Engineer: The surface this antibody Fv covers is a set of helices and an adjoining glycine-rich loop on a DUF6966 domain-containing protein from Streptosporangiales.

The target sequence is: MAAPSEEDRVRRVLHALIELLERAGEPHASYAEGLRRLDSQVEEAHDRDSPELLQYAIRHILSLNGGMGSFRDVVLMNAQGVLPEQDEFYELRGQLFEAARDELR

The starting binder is: VH: EVQLVESGGGLVQPGGSLRLSCAASGFTISDSVMNWVRQAPGKGLEWVGEIRDVLGVVTTHYAESVKGRFTISRDDSKNSLYLQMNSLKTEDTAVYYCARWNSNSYGLDDDEGSKEPWGQGTTVTVSS VL: DIVMTQTPLSLSVTPGQPASISCKSSQSVVYDGRDTYLNWVLQKPGQSPQRLIYEASYRASGVPDRFSGSGSGTDFTLKISRVEAEDVGVYYCMQDYSAPTFGQGTKLEIK

Backbone model:
């Protein structure tokens, strides 16, 4: 699958997050399903050339930064502690919110 | 239009249990961050807890004052939110509200989703 | 928990005059240097609470433009440019950066 263009930064970061979460395994891999659904919403908006659907999808992504207890607060960890992937996860999650904010009208 | 209606309040003795309900209409509660907030007689507002979906994973969070005693759940088929209160104390006496609100400005801030209903409240009295 | 401190706790205002309420948080309510989790909530007599301001300065749907919020970090202000009779009630600041907490409330009365 070809990487998204720079205009598809949201999807590029979503794909990177999905891959990272799947590598991290359960229970963290469970988040990947939700991110795939968000990616599909962005894809559908582009396929229909619909700015309205795109804004709706972008707002759904931004709702992941919804204060205490939201996706903002997820930490990758197991019985032994915080996973090595946590720093990359933190960075990619921040990049997702930045990319989504840049797509808002 | 969006609405929330609480029920299940009443008089209960210390150490007792009570279950509050909150029926939602006009929106889907599983798509929302739902909160319980209480107000003791003559006092200010106090957040009790929340329930939400994080990418399909249902999560709950509680104020320290109720953690371990209160449980928030929901029944998506009935579009209803619940607060199970166990080991009740006199300081739990309050009007209990259910409410929907979004924590950031990027969510549903300009349409039907920007509405943030609170219910009318249901009264819980804990006394011997 | 983040402690929210309001001043004044009571305010008596002549109709048509401005009002100002201060709120201080015990620590920053700004996430990532960008998102400010500060809200103002009004409870009118005999009614359920309603949010007036979110993100420190944005008015919720249907809130008159005489209400404005400002501030950053730990210091926040709600202003009413011209108080009207329907503005009577208790005003709370509330943070939802972490486990939500409310200020003590400011009771606004008309004198």
């Amino acid at each position: 699958m070809a990487a998204p263009s720079e205009e598809d930064r949201v999807r590029r970061v979503l794909h990177a997050l999905i891959e990272l979460l799947e590598r991290a395994g359960e229970p963290h891999a469970s988040y990947a399903e939700g991110l795939r659904r968000l990616d599909s919403q962005v894809e559908e908006a582009h396929d229909r050339d619909s700015p309205e659907l795109l804004q709706y999808a972008i707002r759904h992504i931004l709702s992941l930064n919804g204060g205490m207890g939201s996706f903002r607060d997820v930490v990758l960890m197991n019985a032994q502690g915080v996973l090595p992937e946590q720093d990359e996860f933190y960075e990619l999650r921040g990049q997702l919110f930045e990319a989504a904010r840049d797509e808002l009208r | 239009e969006v609405q929330l209606v609480e029920s299940g309040g009443g008089l209960v003795q210390p150490g007792g249990s009570l279950r509050l309900s909150c029926a939602a209409s006009g929106f889907t509660i599983s798509d929302s961050v739902m909160n319980w907030v209480r107000q003791a007689p003559g006092k200010g507002l106090e957040w009790v807890g929340e329930i939400r979906d994080v990418l399909g994973v249902v999560t709950t969070h509680y104020a320290e004052s109720v953690k371990g005693r209160f449980t928030i759940s929901r029944d998506d088929s009935k579009n209803s939110l619940y607060l199970q209160m166990n080991s009740l104390k006199t300081e739990d006496t309050a009007v209990y509200y259910c409410a929907r609100w979004n924590s950031n400005s990027y969510g549903l801030d300009d349409d039907e989703g920007s509405k943030e209903p609170w219910g009318q409240g249901t009264t819980v009295t804990v006394s011997s | 928990d983040i402690v929210m401190t309001q001043t004044p706790l009571s305010l008596s205002v002549t109709p048509g005059q401005p009002a100002s309420i201060s709120c201080k948080s015990s620590q920053s309510v700004v996430y990532d240097g960008r998102d400010t989790y500060l809200n103002w909530v009004l409870q009118k007599p005999g009614q359920s609470p309603q949010r007036l301001i979110y993100e420190a300065s944005y008015r919720a749907s249907g809130v008159p433009d005489r209400f404005s919020g400002s501030g950053s970090g730990t210091d926040f202000t709600l202003k009413i440019s011209r108080v009207e009779a329907e503005d009577v009630g208790v005003y709370y600041c509330m943070q939802d950066y972490s486990a939500p907490t409310f200020g003590q409330g400011t009771k606004l009365e008309i004198k």

Analyst: All structures and binding effects here come from a predictive model, with none measured at the bench. Numbering runs sequentially along each chain rather than by an antibody scheme. Each mutant is compared with the parent, meaning the best design so far.

Engineer: Is the binder with light-chain p.Pro100Leu predicted to be weaker or stronger?

Analyst: Neither. This CDR-L3 proline only grazes target Met68, and leucine makes no lasting contact, so little is at stake. The parent stays.

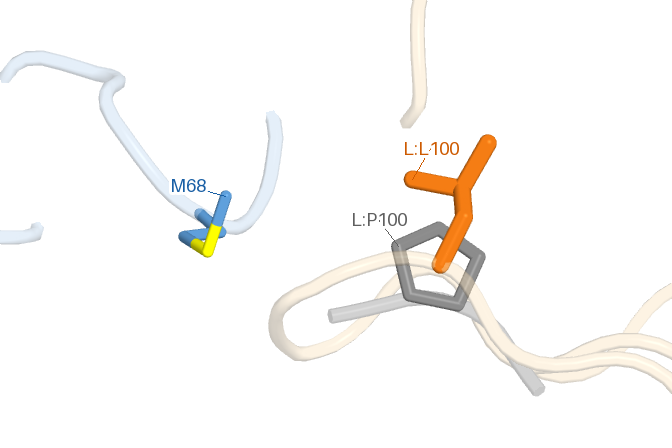
Light-chain p.Pro100Leu beside target Met68, with the old side chain gray, the new one orange and the target blue. Each close-up shows one of several predicted models, with close polar atoms joined by dashes; the text follows the consensus of the predictions, so the two can differ.

Engineer: Consider light-chain p.Asp96Leu. Does it raise, lower or preserve predicted binding?

Analyst: It preserves it. Either side chain at this CDR-L3 position just brushes target Gly67 and Met68. A salt bridge appears between light-chain Asp32 and target Arg101 without evident benefit, and the substitution is dropped.

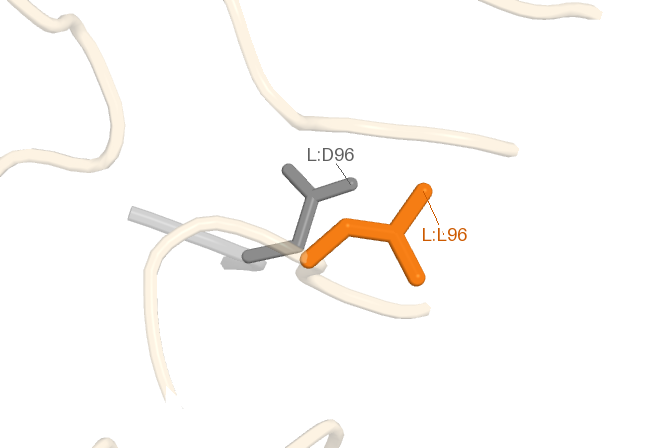
Light-chain p.Asp96Leu, with no target residue close enough to draw.

Engineer: Is the binder worse than the parent after heavy-chain p.Lys115Leu?

Analyst: No, it is predicted to bind about the same. Neither residue at this CDR-H3 position holds on to the target. Heavy-chain Leu108 now rests against target Tyr56, but the parent stands.

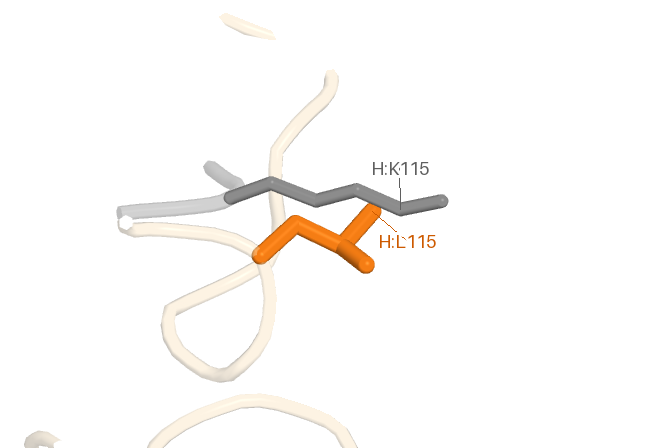
Heavy-chain p.Lys115Leu, with the old binder laid onto the new pose and no target residue near enough to draw.

Engineer: What is the impact of light-chain p.Tyr97Asp on binding strength?

Analyst: Predicted strength increases. The CDR-L3 backbone here already hydrogen-bonds to target Arg72. Aspartate keeps that bond and adds a salt bridge to the same arginine, while light-chain Tyr31 gains a hydrogen bond to the arginine's backbone. Charge pairing is the likely reason for the gain, and this mutant becomes the parent.

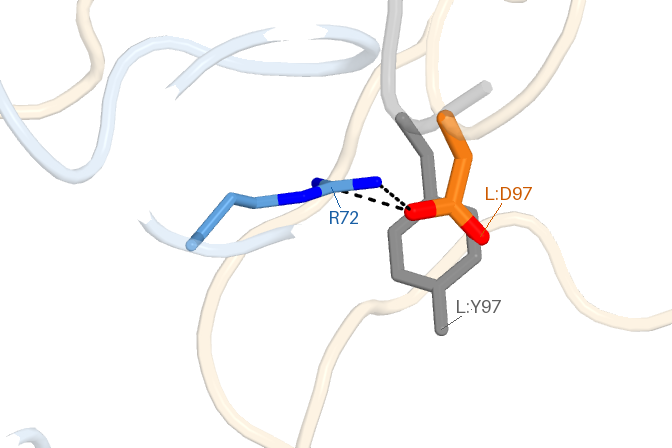
Light-chain p.Tyr97Asp beside target Arg72.

Engineer: Weaker or stronger with heavy-chain p.Ser105Lys?

Analyst: Stronger, by prediction. The CDR-H3 serine has no stable contact, and lysine only skims target Arg59, which is also positively charged. The contacts do not explain the improvement, but the lysine is carried forward.

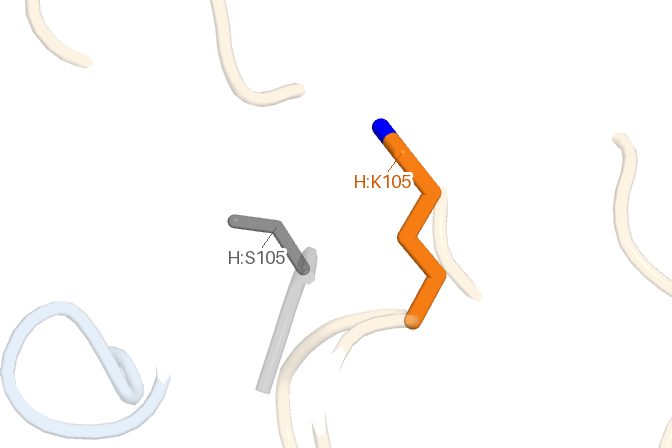
Heavy-chain p.Ser105Lys, with the old binder laid onto the new pose and no target residue near enough to draw.

Engineer: Take heavy-chain p.Ile29Val/heavy-chain p.Gly113Glu/light-chain p.Asp97Tyr. Does that raise, lower or preserve binding?

Analyst: It lowers computed binding. Neither heavy-chain position engages the target before or after. Restoring light-chain Tyr97 keeps the backbone hydrogen bond to target Arg72 but removes the salt bridge. That probably accounts for the loss, given the earlier single substitution there, although indirect effects of the other two remain possible. The parent keeps its aspartate.

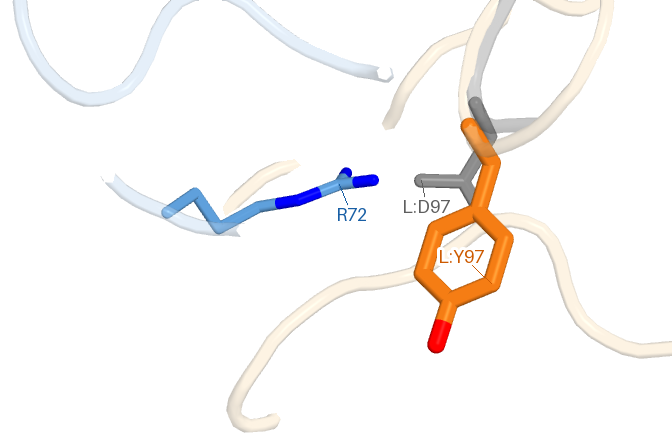
Light-chain p.Asp97Tyr beside target Arg72.

Engineer: Does heavy-chain p.Leu55Gln make a worse binder than the parent?

Analyst: Yes, it is predicted to bind far worse. This CDR-H2 leucine nestles in a hydrophobic patch formed by target Tyr31, Gly34, Leu35, Leu64 and Phe71. Glutamine occupies the same place but loses target Phe71. Burying a polar amide without a hydrogen-bond partner is probably costly too. Leucine stays.

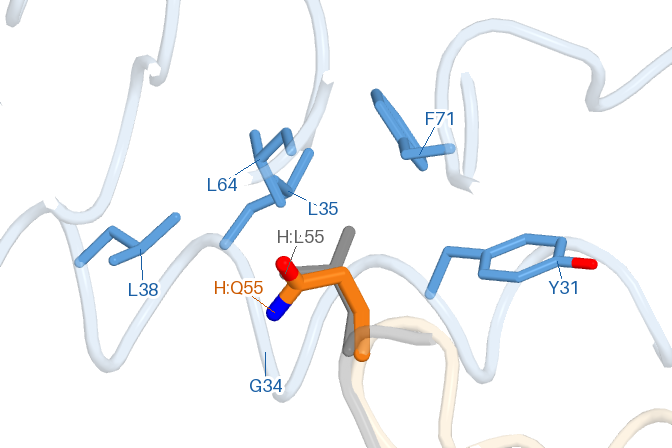
Heavy-chain p.Leu55Gln among target Tyr31, Gly34, Leu35, Leu38, Leu64 and Phe71.

Engineer: Identify the effect of heavy-chain p.Tyr106Val on binding strength.

Analyst: Modelled strength decreases. The CDR-H3 tyrosine lies against target Leu62 and Leu104, whereas the shorter valine reaches only the former. Reduced packing, with nothing gained in exchange, may explain the drop. Tyrosine is retained.

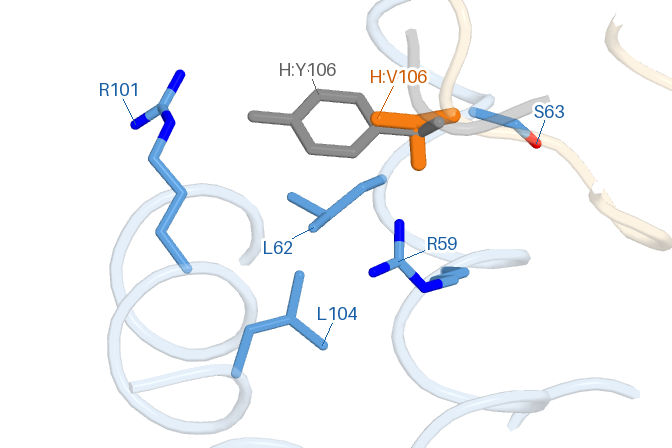
Heavy-chain p.Tyr106Val with target Arg59, Leu62, Ser63, Arg101 and Leu104.

Engineer: Is the binder weaker or stronger with heavy-chain p.Arg52Lys?

Analyst: Weaker, in the prediction. Both residues at this CDR-H2 position hydrogen-bond to the backbone of target Met68, but only arginine also lies along target Gly69 and Ser70. Since the charge is unchanged, its reach and flat guanidinium group seem to matter against this loop. Arginine stays.

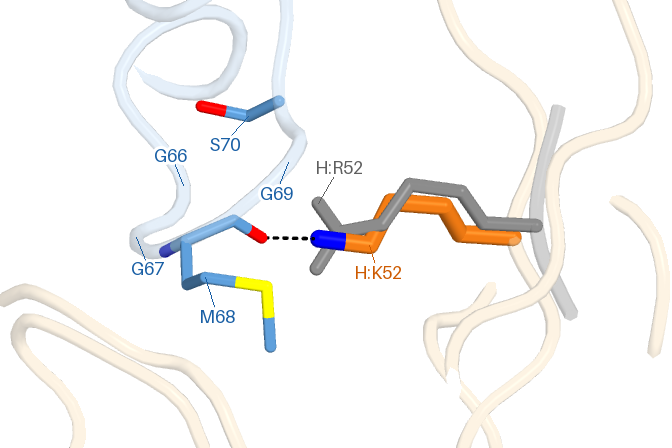
Heavy-chain p.Arg52Lys beside the target loop from Gly66 to Ser70.

Engineer: Consider heavy-chain p.Leu55Ile. Is binding raised, lowered or preserved?

Analyst: Predicted binding is lowered, though less than with glutamine. Isoleucine meets the same target residues as leucine, so the contacts alone do not explain it. Branching closer to the backbone may fit less comfortably, suggesting that the patch selects for shape as well as hydrophobicity. The parent is unchanged.

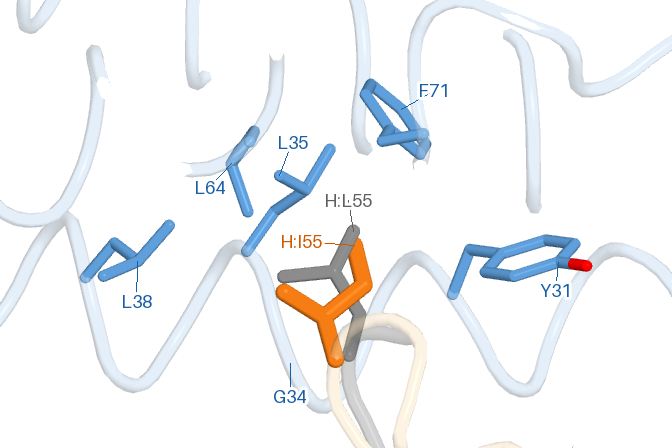
Heavy-chain p.Leu55Ile among target Tyr31, Gly34, Leu35, Leu38, Leu64 and Phe71.

Engineer: Is the binder worse after light-chain p.Tyr37Gln?

Analyst: No, it is expected to bind about the same. The CDR-L1 tyrosine hydrogen-bonds to target Asn65 and to the backbone there and at Gly67. Glutamine gives up those bonds and only grazes target Gly67 and Arg72. New packing of heavy-chain Asn104 against target Gly66 may compensate, or the bonds may offer little over bonds to water. The parent stands.

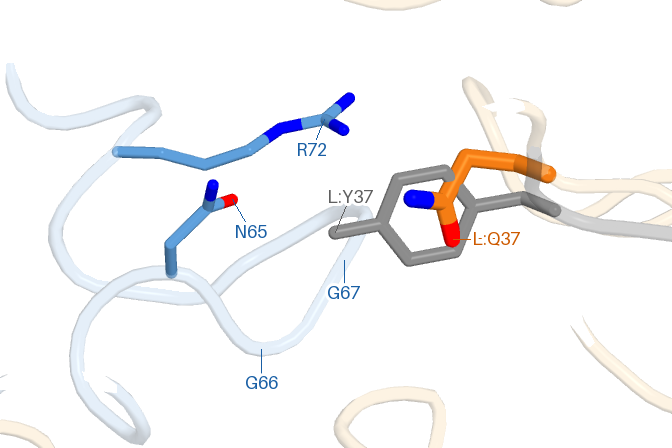
Light-chain p.Tyr37Gln with target Asn65, Gly66, Gly67 and Arg72.

Engineer: How does heavy-chain p.Val57Tyr affect binding strength?

Analyst: Computed strength decreases. Valine in CDR-H2 sits against target Ser30 and Tyr31, while the new tyrosine makes only glancing contact with the latter. The large ring apparently cannot settle where the compact side chain does, so valine is kept.

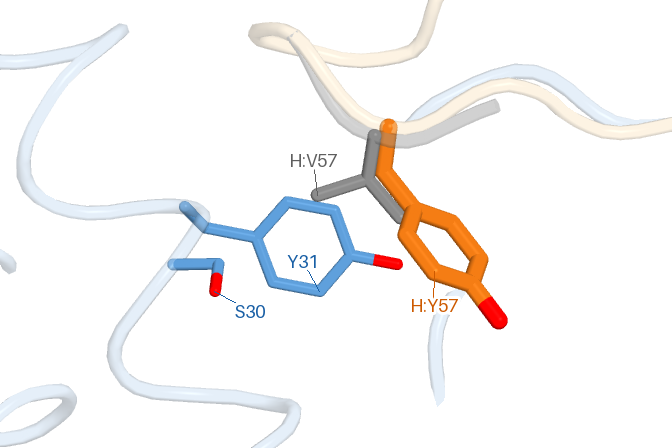
Heavy-chain p.Val57Tyr beside target Ser30 and Tyr31.

Engineer: Weaker or stronger with heavy-chain p.Tyr106Asn/heavy-chain p.Asp109Leu/light-chain p.Arg34Gly?

Analyst: Neither, as modelled. Heavy-chain Asn106 keeps target Leu62, loses target Leu104 and adds a hydrogen bond to the backbone of target Asn65. Heavy-chain Leu109 leans on target Arg59, which the aspartate hardly reaches. Removing light-chain Arg34 sacrifices a salt bridge with target Glu98 and packing against target Arg101, but also takes a like charge away from that arginine.

Elsewhere, heavy-chain Asn104 gains contact with target Gly66, and light-chain Asp32 hydrogen-bonds to target Tyr90. Light-chain Asp35 and Tyr37 lose hydrogen bonds to target Asn65, as does light-chain Asp96 to target Met68. Gains and losses may cancel, so this does not show that any one substitution is harmless. None is kept.

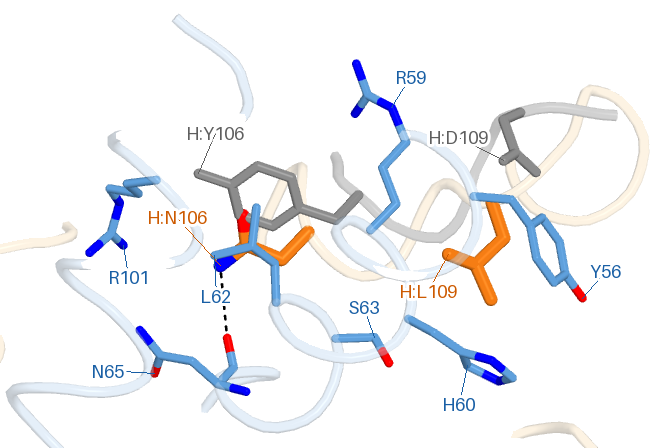
Heavy-chain p.Tyr106Asn/p.Asp109Leu with target Tyr56, Arg59, His60, Leu62, Ser63, Asn65 and Arg101.

Engineer: Consider heavy-chain p.Gly107Phe/light-chain p.Arg34Tyr/light-chain p.Asp96Asn. Does it raise, lower or preserve binding?

Analyst: It raises predicted binding. Heavy-chain Gly107 has no lasting contact, whereas phenylalanine spreads across target Tyr56, Arg59, His60 and Ser63 on a helix. Light-chain Tyr34 loses the bridge to target Glu98 but keeps the packing against target Arg101 without a like charge. Light-chain Asn96 retains the backbone hydrogen bond with target Met68.

Nearby, heavy-chain Tyr106 gains packing and a backbone hydrogen bond with target Arg59, and heavy-chain Asn104 meets target Ser63. Heavy-chain Ser103 and Asn104 lose their bonds to the target loop's backbone. Added aromatic packing and reduced repulsion are both plausible causes, but neither is isolated. All three substitutions enter the parent.

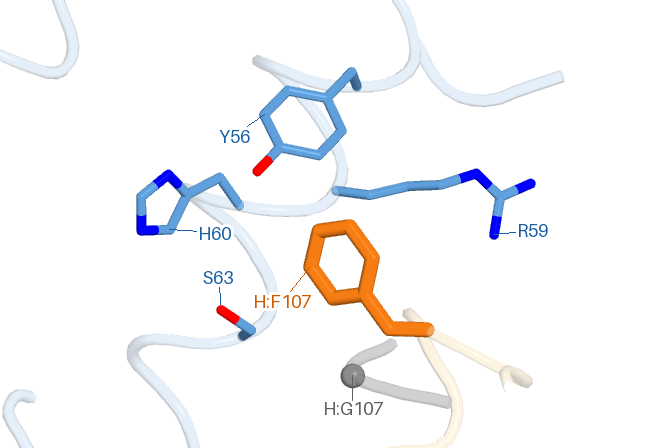
Heavy-chain p.Gly107Phe with target Tyr56, Arg59, His60 and Ser63.

Engineer: Is the binder worse than that parent after light-chain p.Ser98Met?

Analyst: No, its predicted binding is about the same. The CDR-L3 serine lightly touches target Met68 and Arg72, and methionine brushes only the former. The longer side chain finds no real packing and is not adopted.

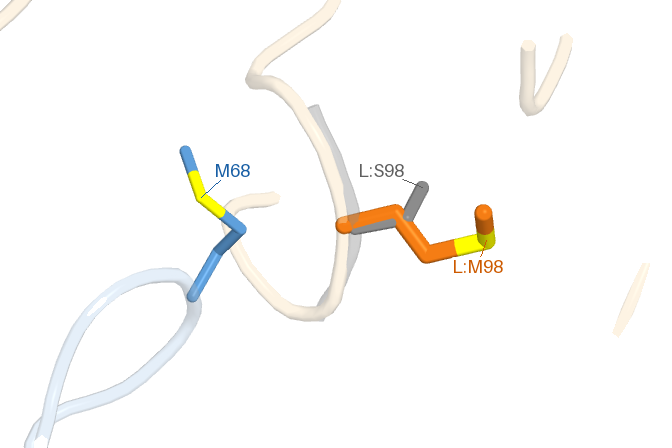
Light-chain p.Ser98Met beside target Met68.

Engineer: Identify the impact of light-chain p.Tyr34Thr/p.Asp35Thr/p.Ser98Tyr on binding strength.

Analyst: Expected strength decreases. Light-chain Thr34 still meets target Arg101, but light-chain Thr35 loses the aspartate's hydrogen bond to target Asn65. Light-chain Tyr98, like serine, only skims target Met68.

CDR-H3 contacts change too. Heavy-chain Tyr106 lets go of target Arg59, heavy-chain Asn104 trades packing against target Ser63 for a bond to the backbone of target Leu62, and heavy-chain Ser103 regains target Gly66. The lost contacts may contribute, but no single substitution can be blamed. The parent stays.

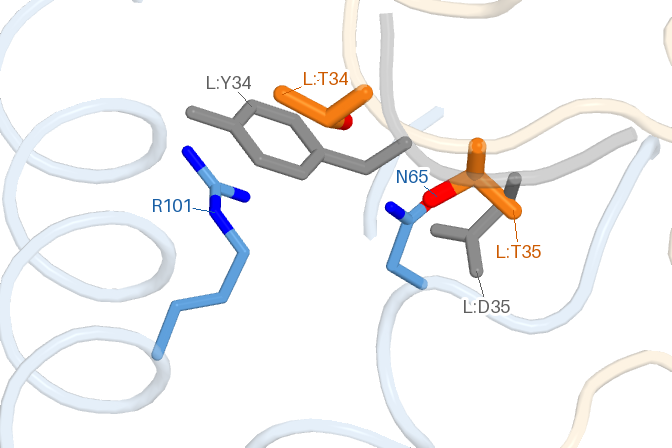
Light-chain p.Tyr34Thr/p.Asp35Thr with target Asn65 and Arg101.

Engineer: Which design comes out best overall?

Analyst: The one carrying heavy-chain p.Ser105Lys/p.Gly107Phe and light-chain p.Arg34Tyr/p.Asp96Asn/p.Tyr97Asp. It is predicted to bind far better than the starting design, with a confidently modelled interface.

Its sequence is: VH: EVQLVESGGGLVQPGGSLRLSCAASGFTISDSVMNWVRQAPGKGLEWVGEIRDVLGVVTTHYAESVKGRFTISRDDSKNSLYLQMNSLKTEDTAVYYCARWNSNKYFLDDDEGSKEPWGQGTTVTVSS VL: DIVMTQTPLSLSVTPGQPASISCKSSQSVVYDGYDTYLNWVLQKPGQSPQRLIYEASYRASGVPDRFSGSGSGTDFTLKISRVEAEDVGVYYCMQNDSAPTFGQGTKLEIK

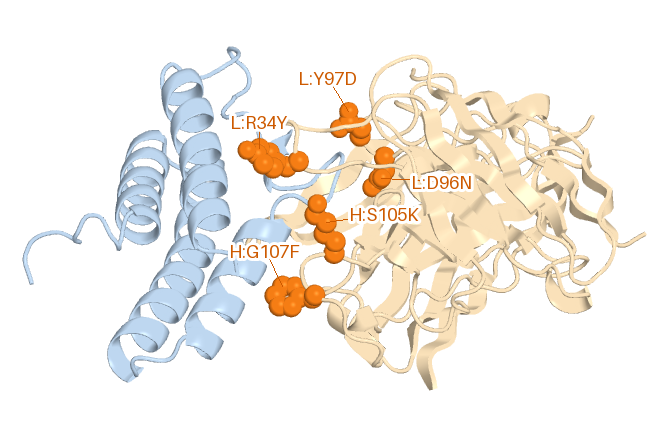
The whole final complex, with the target pale blue, the binder pale orange and side chains that differ from the start as orange spheres.

Engineer: What does this target want from a binder?

Analyst: The predictions favor a closely fitted CDR-H2: heavy-chain Leu55 in the hydrophobic patch, compact heavy-chain Val57 against target Ser30 and Tyr31, and heavy-chain Arg52 along the glycine-rich loop. They also favor a negative charge, light-chain Asp97, opposite target Arg72.

In CDR-H3, they prefer heavy-chain Tyr106 to valine, and heavy-chain Lys105 to serine for reasons the contacts leave open. Aromatic heavy-chain Phe107 on the helix around target Arg59, uncharged light-chain Tyr34 beside target Arg101 and light-chain Asn96 are supported only as a set. Light-chain Asp35 may be worth keeping for its hydrogen bond to target Asn65.

Hydrophobic substitutions at positions that scarcely reach the target, such as light-chain 96, 98 and 100, bring no predicted gain. The predictions argue against losing the light-chain Asp97 salt bridge and, in the heavy chain, against lysine at 52, a bulky ring at 57, isoleucine at 55 and, most of all, polar glutamine in place of that same leucine.